Side-chain substitutions in an antibody Fv modelled against a YkoF domain

The target was the putative thiamin/hydroxymethyl pyrimidine-binding YkoF domain-containing protein of Koleobacter methoxysyntrophicus.

Target sequence: MSCQLAFYPLETKNINDAVNQVLSIIDTAPVQSETTPLNTLIFGELENIVKLLEKIASVMDKRGIKFAMQVSLSNHCGCKG

Starting Fv, with VH and VL each numbered sequentially: VH: EVQLVESGGGLVQPGGSLRLSCAASGFTSSSYSIHWVRQAPGKGLEWVGWIYLSYGDTDYADSVKGRFTISADTSKNTAYLQMNSLRAEDTAVYYCARLKEDEDYWGQGTLVTVSS VL: DIQMTQSPSSLSASVGDRVTITCRASQDISDDLAWYQQKPGKAPKLLIYSADKLLSGVPSRFSGSGSGTDFTLTISSLQPEDFATYYCQQYDDLPWTFGQGTKVEIK

This is the structural model for those sequences.
């Protein structure tokens, strides 16, 4: 299963802290990932990807960080060719 | 397999500087993080900081913020810990580590001693 | 920053004993808690993640429980190789933090 994630903090103050928290969550999760300036590509079991997305949202909400997040899921991964 | 090797430890005077290196190998992606964790003699573990290698994003423990800088050379798969304004309480074995929920990789550690 | 407090700081036990170590977070960390084992002169080794999930290859006598702020590591029947120092660590929020450690010694 592959996932394309774009994360948008909606407040300009502390934007690096929000991005660092999200990167830490993705990097720590039991998935494979590659981060670009525009998005993060995530590969792994669907259960782990869904748990990861829930965790990102939950952590941002608990910290009072306003955000938007775009998610695309696919069962086709061309990157592993 | 993932391997991490620290280097650059040694004896330094208070107020001095030292740079540690963490050479990484066996990773399949350039999008991964390295953590620095230290342990003073006879004491517990303390998280020092973190870098997301390909992006250079960093964060630090309050005890070292402003004095330590983590950087990376992604072409060499190497992270660095630049330690400035060193104090006696910075004396510790310094580990670099790759820490995920379900797996961990640690280097052997390198000793930094800050003493007159 | 999230403070992690372990209890006890040390304990003495015999082979076969049941050992319980607790860890308290200064704020809700959900289940984002790891337990590490460290033997003298060696790097730490991860035992448990997500509060209660054993790493592959970790003996089943180790178990973890808790969520939110209160967490427990249990060794159901202590073995000679289990005499070590144990650390909890939160990975809910940066900066990451460890508990101060619990040294498990032979009685």
């Amino acid at each position: 299963m592959s996932c394309q994630l774009a994360f948008y903090p909606l407040e300009t103050k502390n934007i690096n802290d929000a991005v660092n928290q999200v990167l830490s969550i993705i990097d720590t999760a039991p998935v494979q990932s590659e981060t670009t300036p525009l998005n993060t590509l995530i590969f792994g079991e669907l259960e782990n990807i869904v748990k990861l997305l829930e965790k990102i949202a939950s952590v941002m909400d608990k910290r009072g960080i306003k955000f938007a997040m775009q998610v695309s899921l696919s069962n086709h991964c061309g990157c592993k060719g | 397999e993932v391997q991490l090797v620290e280097s650059g430890g040694g004896l330094v005077q208070p107020g001095g500087s030292l740079r540690l290196s963490c050479a990484a190998s066996g990773f399949t992606s350039s999008s991964y993080s390295i953590h620095w964790v230290r342990q003073a003699p006879g004491k517990g573990l303390e998280w020092v900081g973190w870098i997301y290698l390909s992006y250079g994003d960093t964060d630090y423990a309050d005890s070292v913020k402003g004095r330590f800088t983590i950087s990376a050379d992604t072409s060499k798969n190497t992270a660095y810990l630049q330690m400035n304004s060193l104090r006696a309480e910075d004396t510790a074995v310094y580990y670099c580590a790759r820490l995920k929920e379900d797996e961990d990789y640690w280097g052997q550690g390198t000793l930094v001693t800050v003493s007159s | 920053d999230i403070q992690m407090t372990q209890s006890p700081s040390s304990l003495s036990a015999s082979v076969g004993d049941r050992v319980t170590i607790t860890c308290r977070a200064s704020q809700d960390i959900s289940d984002d808690l790891a337990w590490y084992q460290q033997k003298p002169g060696k790097a730490p080794k991860l035992l448990i993640y997500s509060a209660d999930k054993l790493l592959s290859g970790v003996p089943s006598r180790f178990s973890g429980s808790g969520s939110g702020t209160d967490f427990t590591l249990t060794i159901s029947s202590l073995q000679p190789e289990d005499f070590a120092t144990y650390y909890c660590q939160q990975y809910d929020d940066l900066p990451w933090t460890f508990g101060q450690g619990t040294k498990v010694e032979i009685k």

All structures and binding outcomes described here were predicted by computer, and none was measured.

Round 1 changed VH Trp50 to Ser in CDR-H2, where the indole had rested against target Asn20, Leu23 and Ser24. Once Ser was introduced, the predicted interaction persisted essentially unaltered. Ser made no lasting contact and the Fv shifted, so new contacts elsewhere may have compensated. Trp was retained.

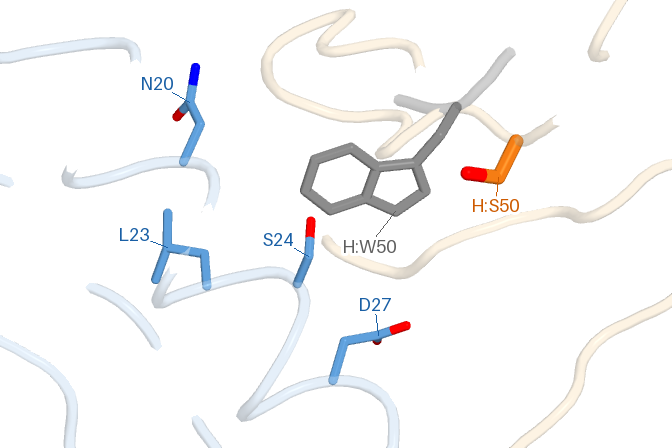
VH Trp50 to Ser, with the old side chain gray, the new one orange, and target Asn20, Leu23, Ser24 and Asp27 blue. Each close-up shows one of several predicted models, with close polar atoms joined by dashes; only those that persist from model to model count as bonds in the text.

Round 2 changed VH Ser31 to Ile in CDR-H1. Ser had touched target Glu34 and hydrogen-bonded to the backbone of target Thr35. With Ile, the modelled Fv gripped the target less well. Ile only grazed Thr35, suggesting that this strand preferred a polar partner. Ser stayed.

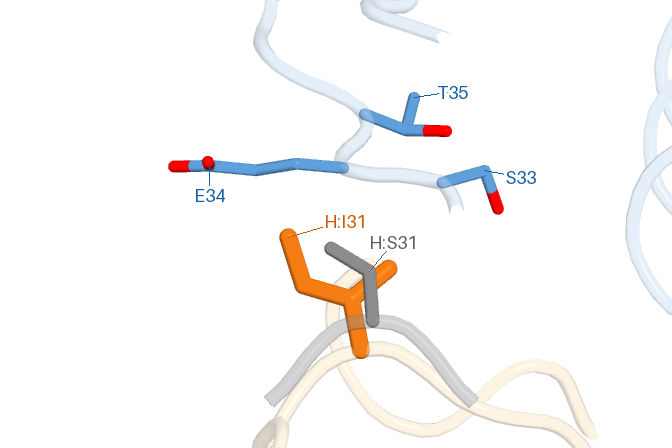
VH Ser31 to Ile beside target Ser33, Glu34 and Thr35.

Round 3 examined VL Trp96 to Phe in CDR-L3, where Trp had lain against target Thr28. Predicted binding was largely unaffected. The smaller ring merely brushed target Ser24 and Thr28, so close packing here seemed dispensable. The substitution was not kept.

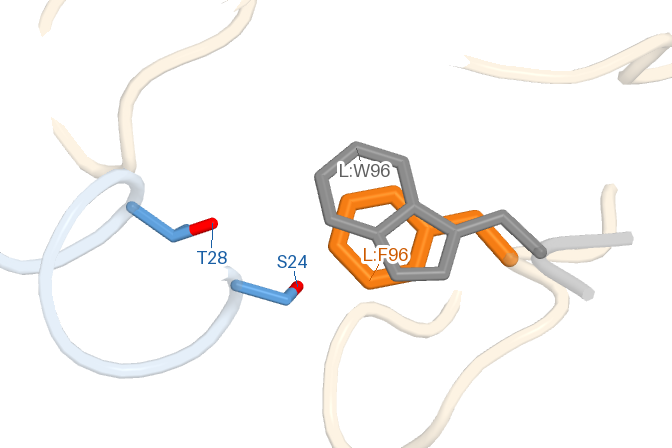
VL Trp96 to Phe near target Ser24 and Thr28.

Round 4 changed VL Ser30 to Phe in CDR-L1, where Ser had scarcely reached target Lys62. The variant showed near parity in predicted affinity. Phe leaned on Lys62, but covering a flexible lysine apparently added little, and Ser remained.

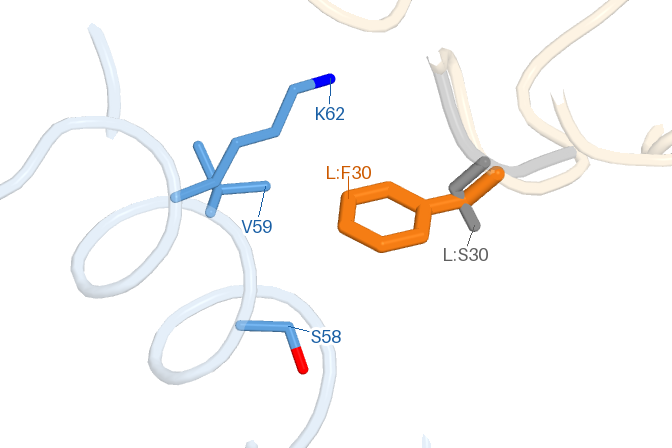
VL Ser30 to Phe near target Ser58, Val59 and Lys62.

Round 5 changed VL Asp93 to Glu in CDR-L3. Asp had hydrogen-bonded to target Gln21 and formed a close salt bridge with target Arg63. The substitution raised predicted affinity. Glu kept the salt bridge, while the backbones of VL Tyr91 and Leu94 gained hydrogen bonds to target Lys55 and Gln21, respectively. The longer side chain perhaps let the loop settle better. This variant became the working design.

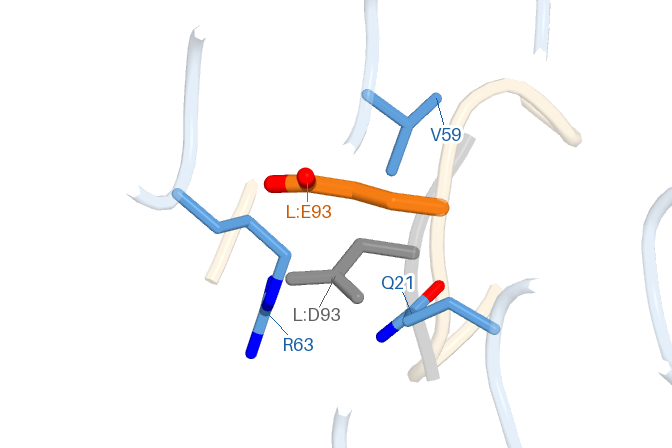
VL Asp93 to Glu near target Gln21, Val59 and Arg63.

Round 6 combined VH Leu99 to Gln in CDR-H3 with VL Tyr91 to Asp and VL Asp92 to Gln in CDR-L3. Leu had grazed target Thr28, the Tyr backbone had bonded to target Lys55, and Asp had paired with target Lys62. Once these were introduced, the predicted interaction weakened sharply. No reliable pose emerged to reveal a cause, and all three were discarded.

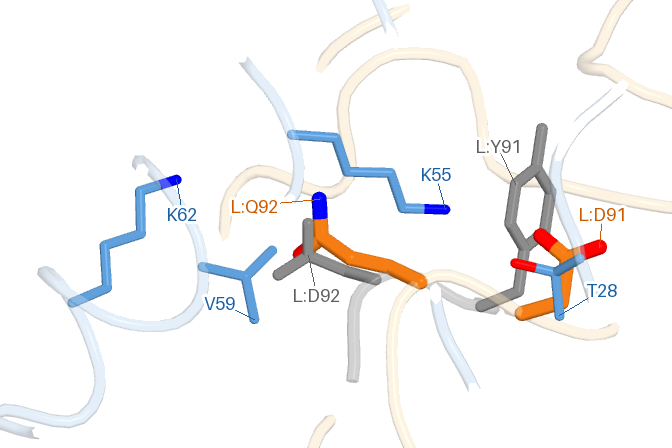
VL Tyr91 to Asp and VL Asp92 to Gln, with target Thr28, Lys55, Val59 and Lys62.

Round 7 combined VH Leu99 to Tyr, VH Lys100 to Ser and, in CDR-L2, VL Ser50 to Gly. Leu had skimmed target Thr28, Lys had hydrogen-bonded to the backbone at target Asp27, Ala29 and Val31, and Ser had bonded to target Lys51. With these, the predicted grip was far worse, and the set was rejected. The complex could not be placed confidently, though losing the lysine's reach to the backbone at the helix end was one plausible cause.

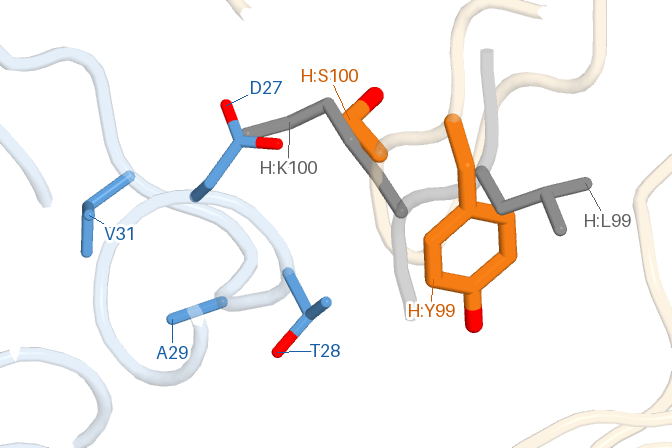
VH Leu99 to Tyr and VH Lys100 to Ser, with target Asp27, Thr28, Ala29 and Val31.

Round 8 examined VL Asp31 to Trp, VL Asp32 to Tyr and VL Ser50 to Ala. The CDR-L1 aspartates had formed salt bridges with target Lys51 and Lys55, respectively, and Ser had also bonded to Lys51. Predicted binding was greatly diminished. Only Tyr kept contact, lying along Lys55. Together the substitutions probably left this basic patch short of polar partners, and none was kept.

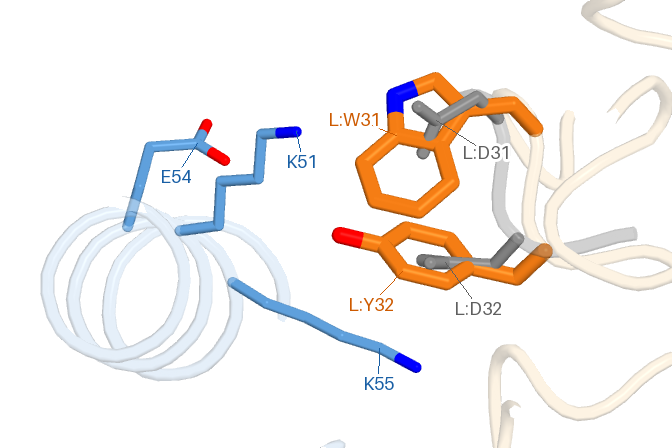
VL Asp31 to Trp and VL Asp32 to Tyr, with target Lys51, Glu54 and Lys55.

Round 9 combined VH Ser33 to Pro in CDR-H1, VH Asp57 to Ile in CDR-H2 and VL Asp92 to Glu. Ser had bonded to target Asp27 through both backbone and side chain, while the aspartates had met target Leu23 and Lys62, respectively. The variant suffered a large loss of predicted affinity and was dropped. Proline lacks both hydroxyl and backbone NH, which may have mattered, but no trustworthy pose was obtained.

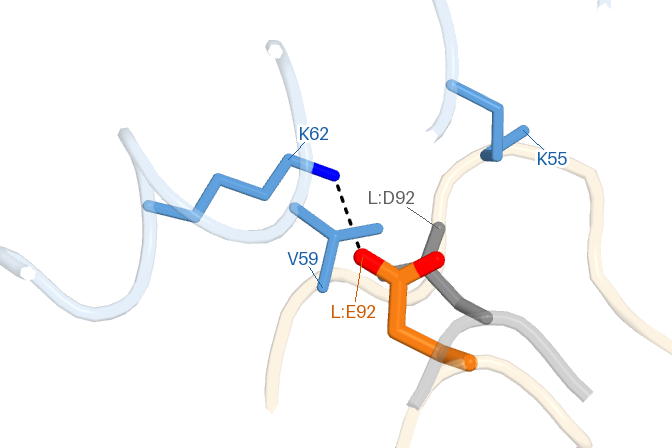
VL Asp92 to Glu near target Lys55, Val59 and Lys62.

Round 10 combined VH Ser33 to Asn, VL Asp92 to Glu and VL Trp96 to Tyr, replacing partners of target Asp27, Lys62 and Thr28, respectively. The substitutions lowered predicted affinity and were set aside. Asn and Glu preserved the old bonds, and Tyr hydrogen-bonded to Thr28. However, VH Ser31 and Tyr55 lost their bonds to the backbone at target Thr35 and Thr36, which may have explained the decline.

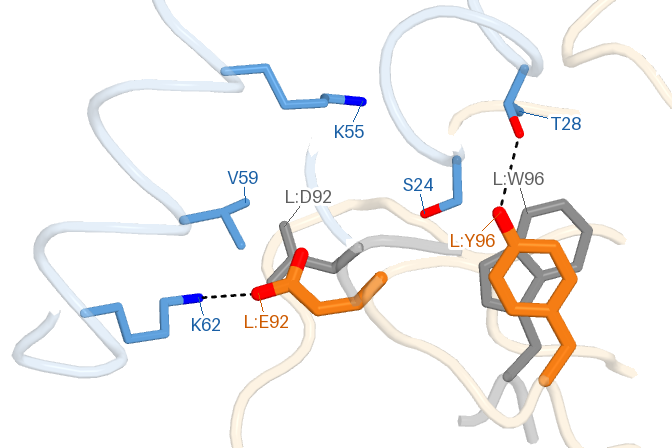
VL Asp92 to Glu and VL Trp96 to Tyr, with target Ser24, Thr28, Lys55, Val59 and Lys62.

Round 11 changed VH Asp57 to Asn, where Asp had rested on target Leu23. Once Asn was introduced, the predicted interaction strengthened. The amide kept that contact and added a hydrogen bond to target Asn20, and a neutral group probably suited the neighbouring leucine better. Asn joined the working design.

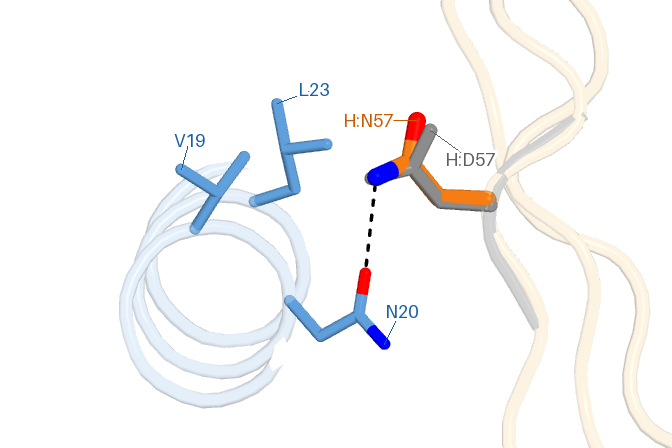
VH Asp57 to Asn near target Val19, Asn20 and Leu23.

Round 12 changed VH Ser31 to His, again replacing the partner of target Glu34 and Thr35. With His, the modelled Fv held the target about as well. His preserved the hydrogen bond to the target backbone and added packing on Thr35, consistent with polarity mattering more than size. Ser was retained.

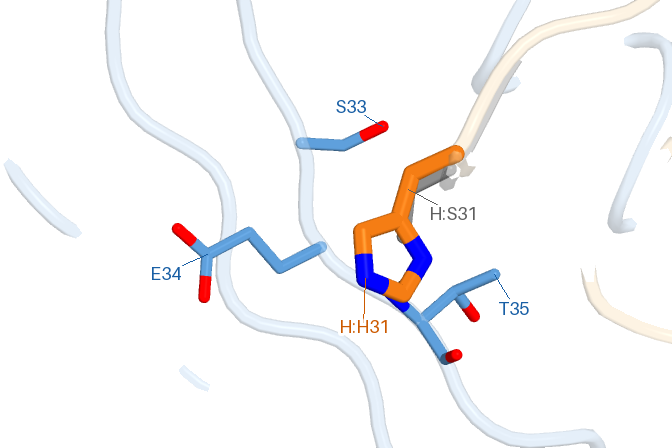
VH Ser31 to His beside target Ser33, Glu34 and Thr35.

Round 13 examined VL Leu94 to Ser in CDR-L3. Leu had nestled against target Asn20, Gln21 and Ser24, with its backbone bonded to Gln21. Predicted binding was severely diminished. Ser held no stable contact, implying that even this polar helix face needed a side chain large enough to cover it. Leu stayed.

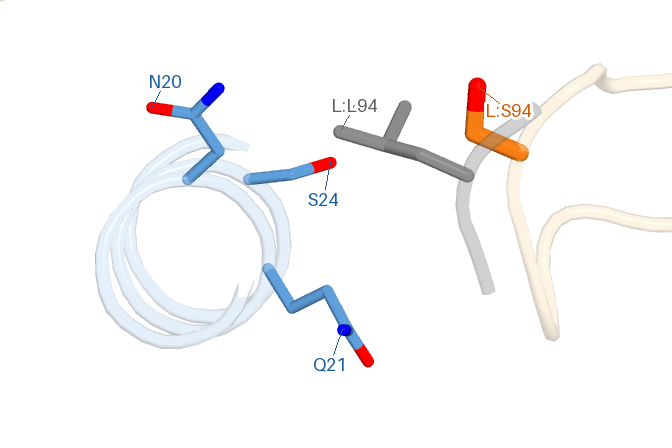
VL Leu94 to Ser near target Asn20, Gln21 and Ser24.

Round 14 changed VH Tyr55 to Leu in CDR-H2. Tyr had covered target Thr35 and Thr36 and hydrogen-bonded to the latter's backbone. The variant was roughly level in predicted affinity and was not adopted. Leu lay against target Leu23 and Thr35, perhaps offsetting the lost bond with hydrophobic contact.

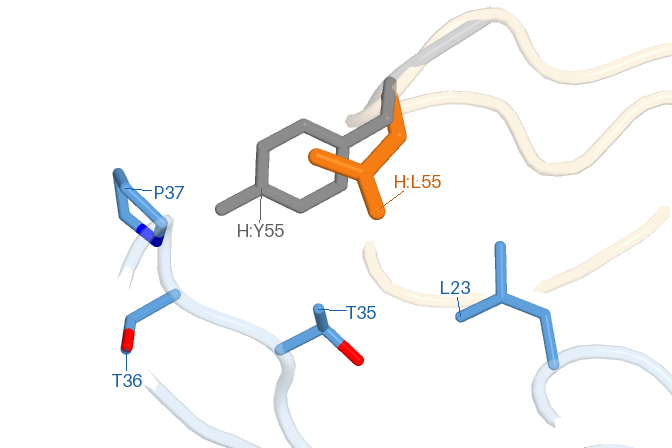
VH Tyr55 to Leu near target Leu23, Thr35, Thr36 and Pro37.

Round 15 combined VH Tyr52 to Val in CDR-H2, VH Arg98 to Pro in CDR-H3 and VL Tyr91 to Leu. Tyr52 had spanned target Leu23, Asp27 and Thr35, Arg had paired with Asp27, and the Tyr91 backbone had bonded to target Lys55. The substitutions lowered predicted affinity steeply and were rejected. Val reached only Leu23 and Pro lost contact, whereas the new Leu kept the backbone bond. The two VH losses around Asp27 seemed the likelier cause.

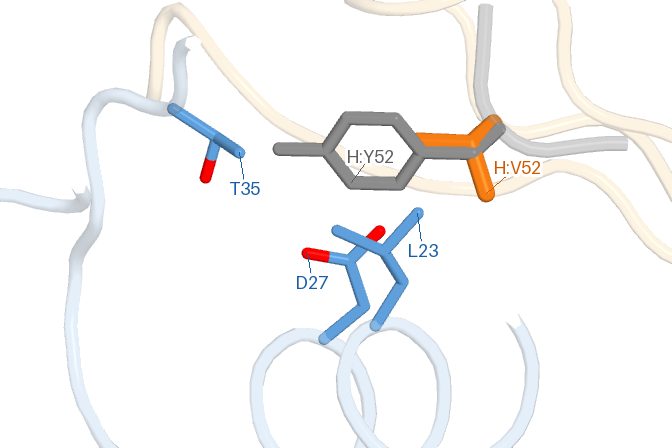
VH Tyr52 to Val near target Leu23, Asp27 and Thr35.

Round 16 combined VH Ser31 to Asp, VH Tyr55 to Lys and VL Asp92 to Tyr. The old VH residues had contacted the target strand from Glu34 to Thr36, and VL Asp92 had paired with target Lys62. Once these were introduced, the predicted interaction strengthened. The new Asp kept the bond to the Thr35 backbone, and Lys lay against target Leu23 and Thr35. Tyr covered target Val59 and Lys62 and hydrogen-bonded to target Ser58 and, through its backbone, to target Lys55. That broader footprint may have helped, although no substitution was tested alone. All three entered the working design.

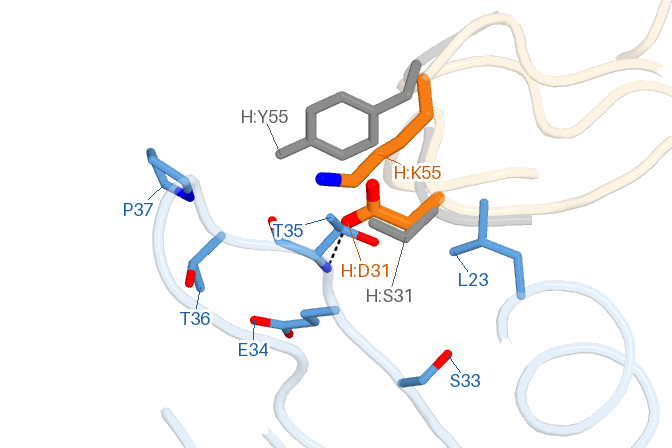
VH Ser31 to Asp and VH Tyr55 to Lys, with target Leu23, Glu34, Thr35 and Thr36.

Round 17 changed VH Ser33 to Tyr, where Ser had made both backbone and side-chain bonds to target Asp27. With Tyr, the predicted grip was much worse. The ring pressed on target Leu23 and Asp27 without either bond, and VH Asp31 lost its hold on target Thr35. The site was probably too tight for a ring, and Ser stayed.

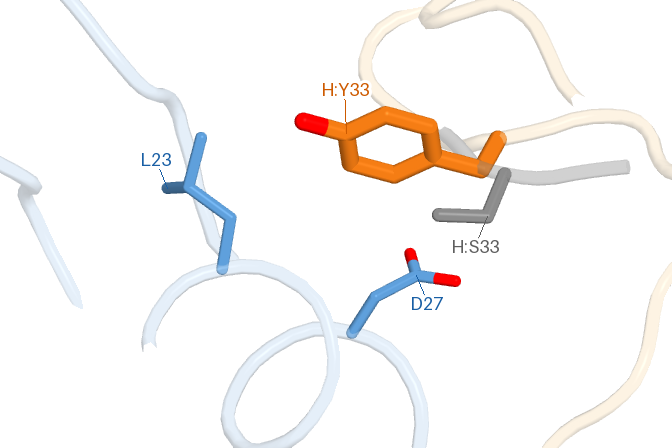
VH Ser33 to Tyr near target Leu23 and Asp27.

Round 18 examined VH Asp31 to Ser, VL Tyr91 to Ile and VL Tyr92 to Phe. Asp had contacted target Glu34 and Thr35, both Tyr backbones had bonded to target Lys55, and Tyr92 had also met target Ser58, Val59 and Lys62. Predicted binding was practically unaffected. Ser and Ile kept the hydrogen bonds at their positions, while Phe kept only the packing on Val59 and Lys62, suggesting that the ring mattered more than its hydroxyl. The working design stood.

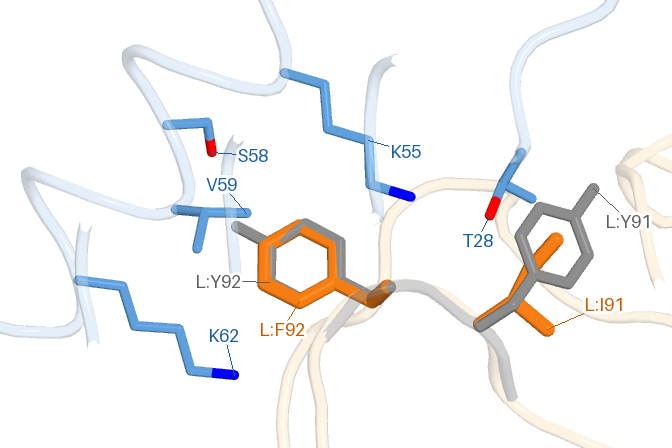
VL Tyr91 to Ile and VL Tyr92 to Phe, with target Thr28, Lys55, Ser58, Val59 and Lys62.

The best design was that of round 16, carrying Asp31, Lys55 and Asn57 in VH and Tyr92 and Glu93 in VL. It was predicted to bind far better than the starting Fv, with a confidently modelled interface.

Final Fv: VH: EVQLVESGGGLVQPGGSLRLSCAASGFTSSDYSIHWVRQAPGKGLEWVGWIYLSKGNTDYADSVKGRFTISADTSKNTAYLQMNSLRAEDTAVYYCARLKEDEDYWGQGTLVTVSS VL: DIQMTQSPSSLSASVGDRVTITCRASQDISDDLAWYQQKPGKAPKLLIYSADKLLSGVPSRFSGSGSGTDFTLTISSLQPEDFATYYCQQYYELPWTFGQGTKVEIK

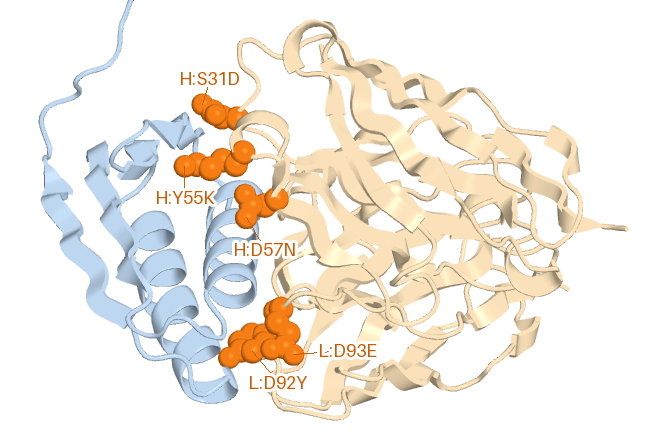
The final complex, with the target pale blue, the Fv pale orange and side chains differing from the start as orange spheres.

The predictions favored a binder that surrounded target Asp27 with the small hydroxyl of VH Ser33, the ring of VH Tyr52 and the charge of VH Arg98, while VH Lys100 bonded to the adjoining backbone. On the same helix, they favored hydrophobic bulk at VL Leu94 and a neutral amide at VH Asn57, and the nearby strand suited a polar residue at VH position 31. Target Lys51, Lys55 and Arg63 were best met by the acids VL Asp31, Asp32 and Glu93, and target Val59 and Lys62 by an aromatic ring at VL position 92.

Single substitutions argued against Ile at VH position 31, a bulky ring at VH position 33 and shrinking VL Leu94 to Ser. Combined substitutions argued, less conclusively, against removing the charged partners of target Asp27, Lys51 and Lys55.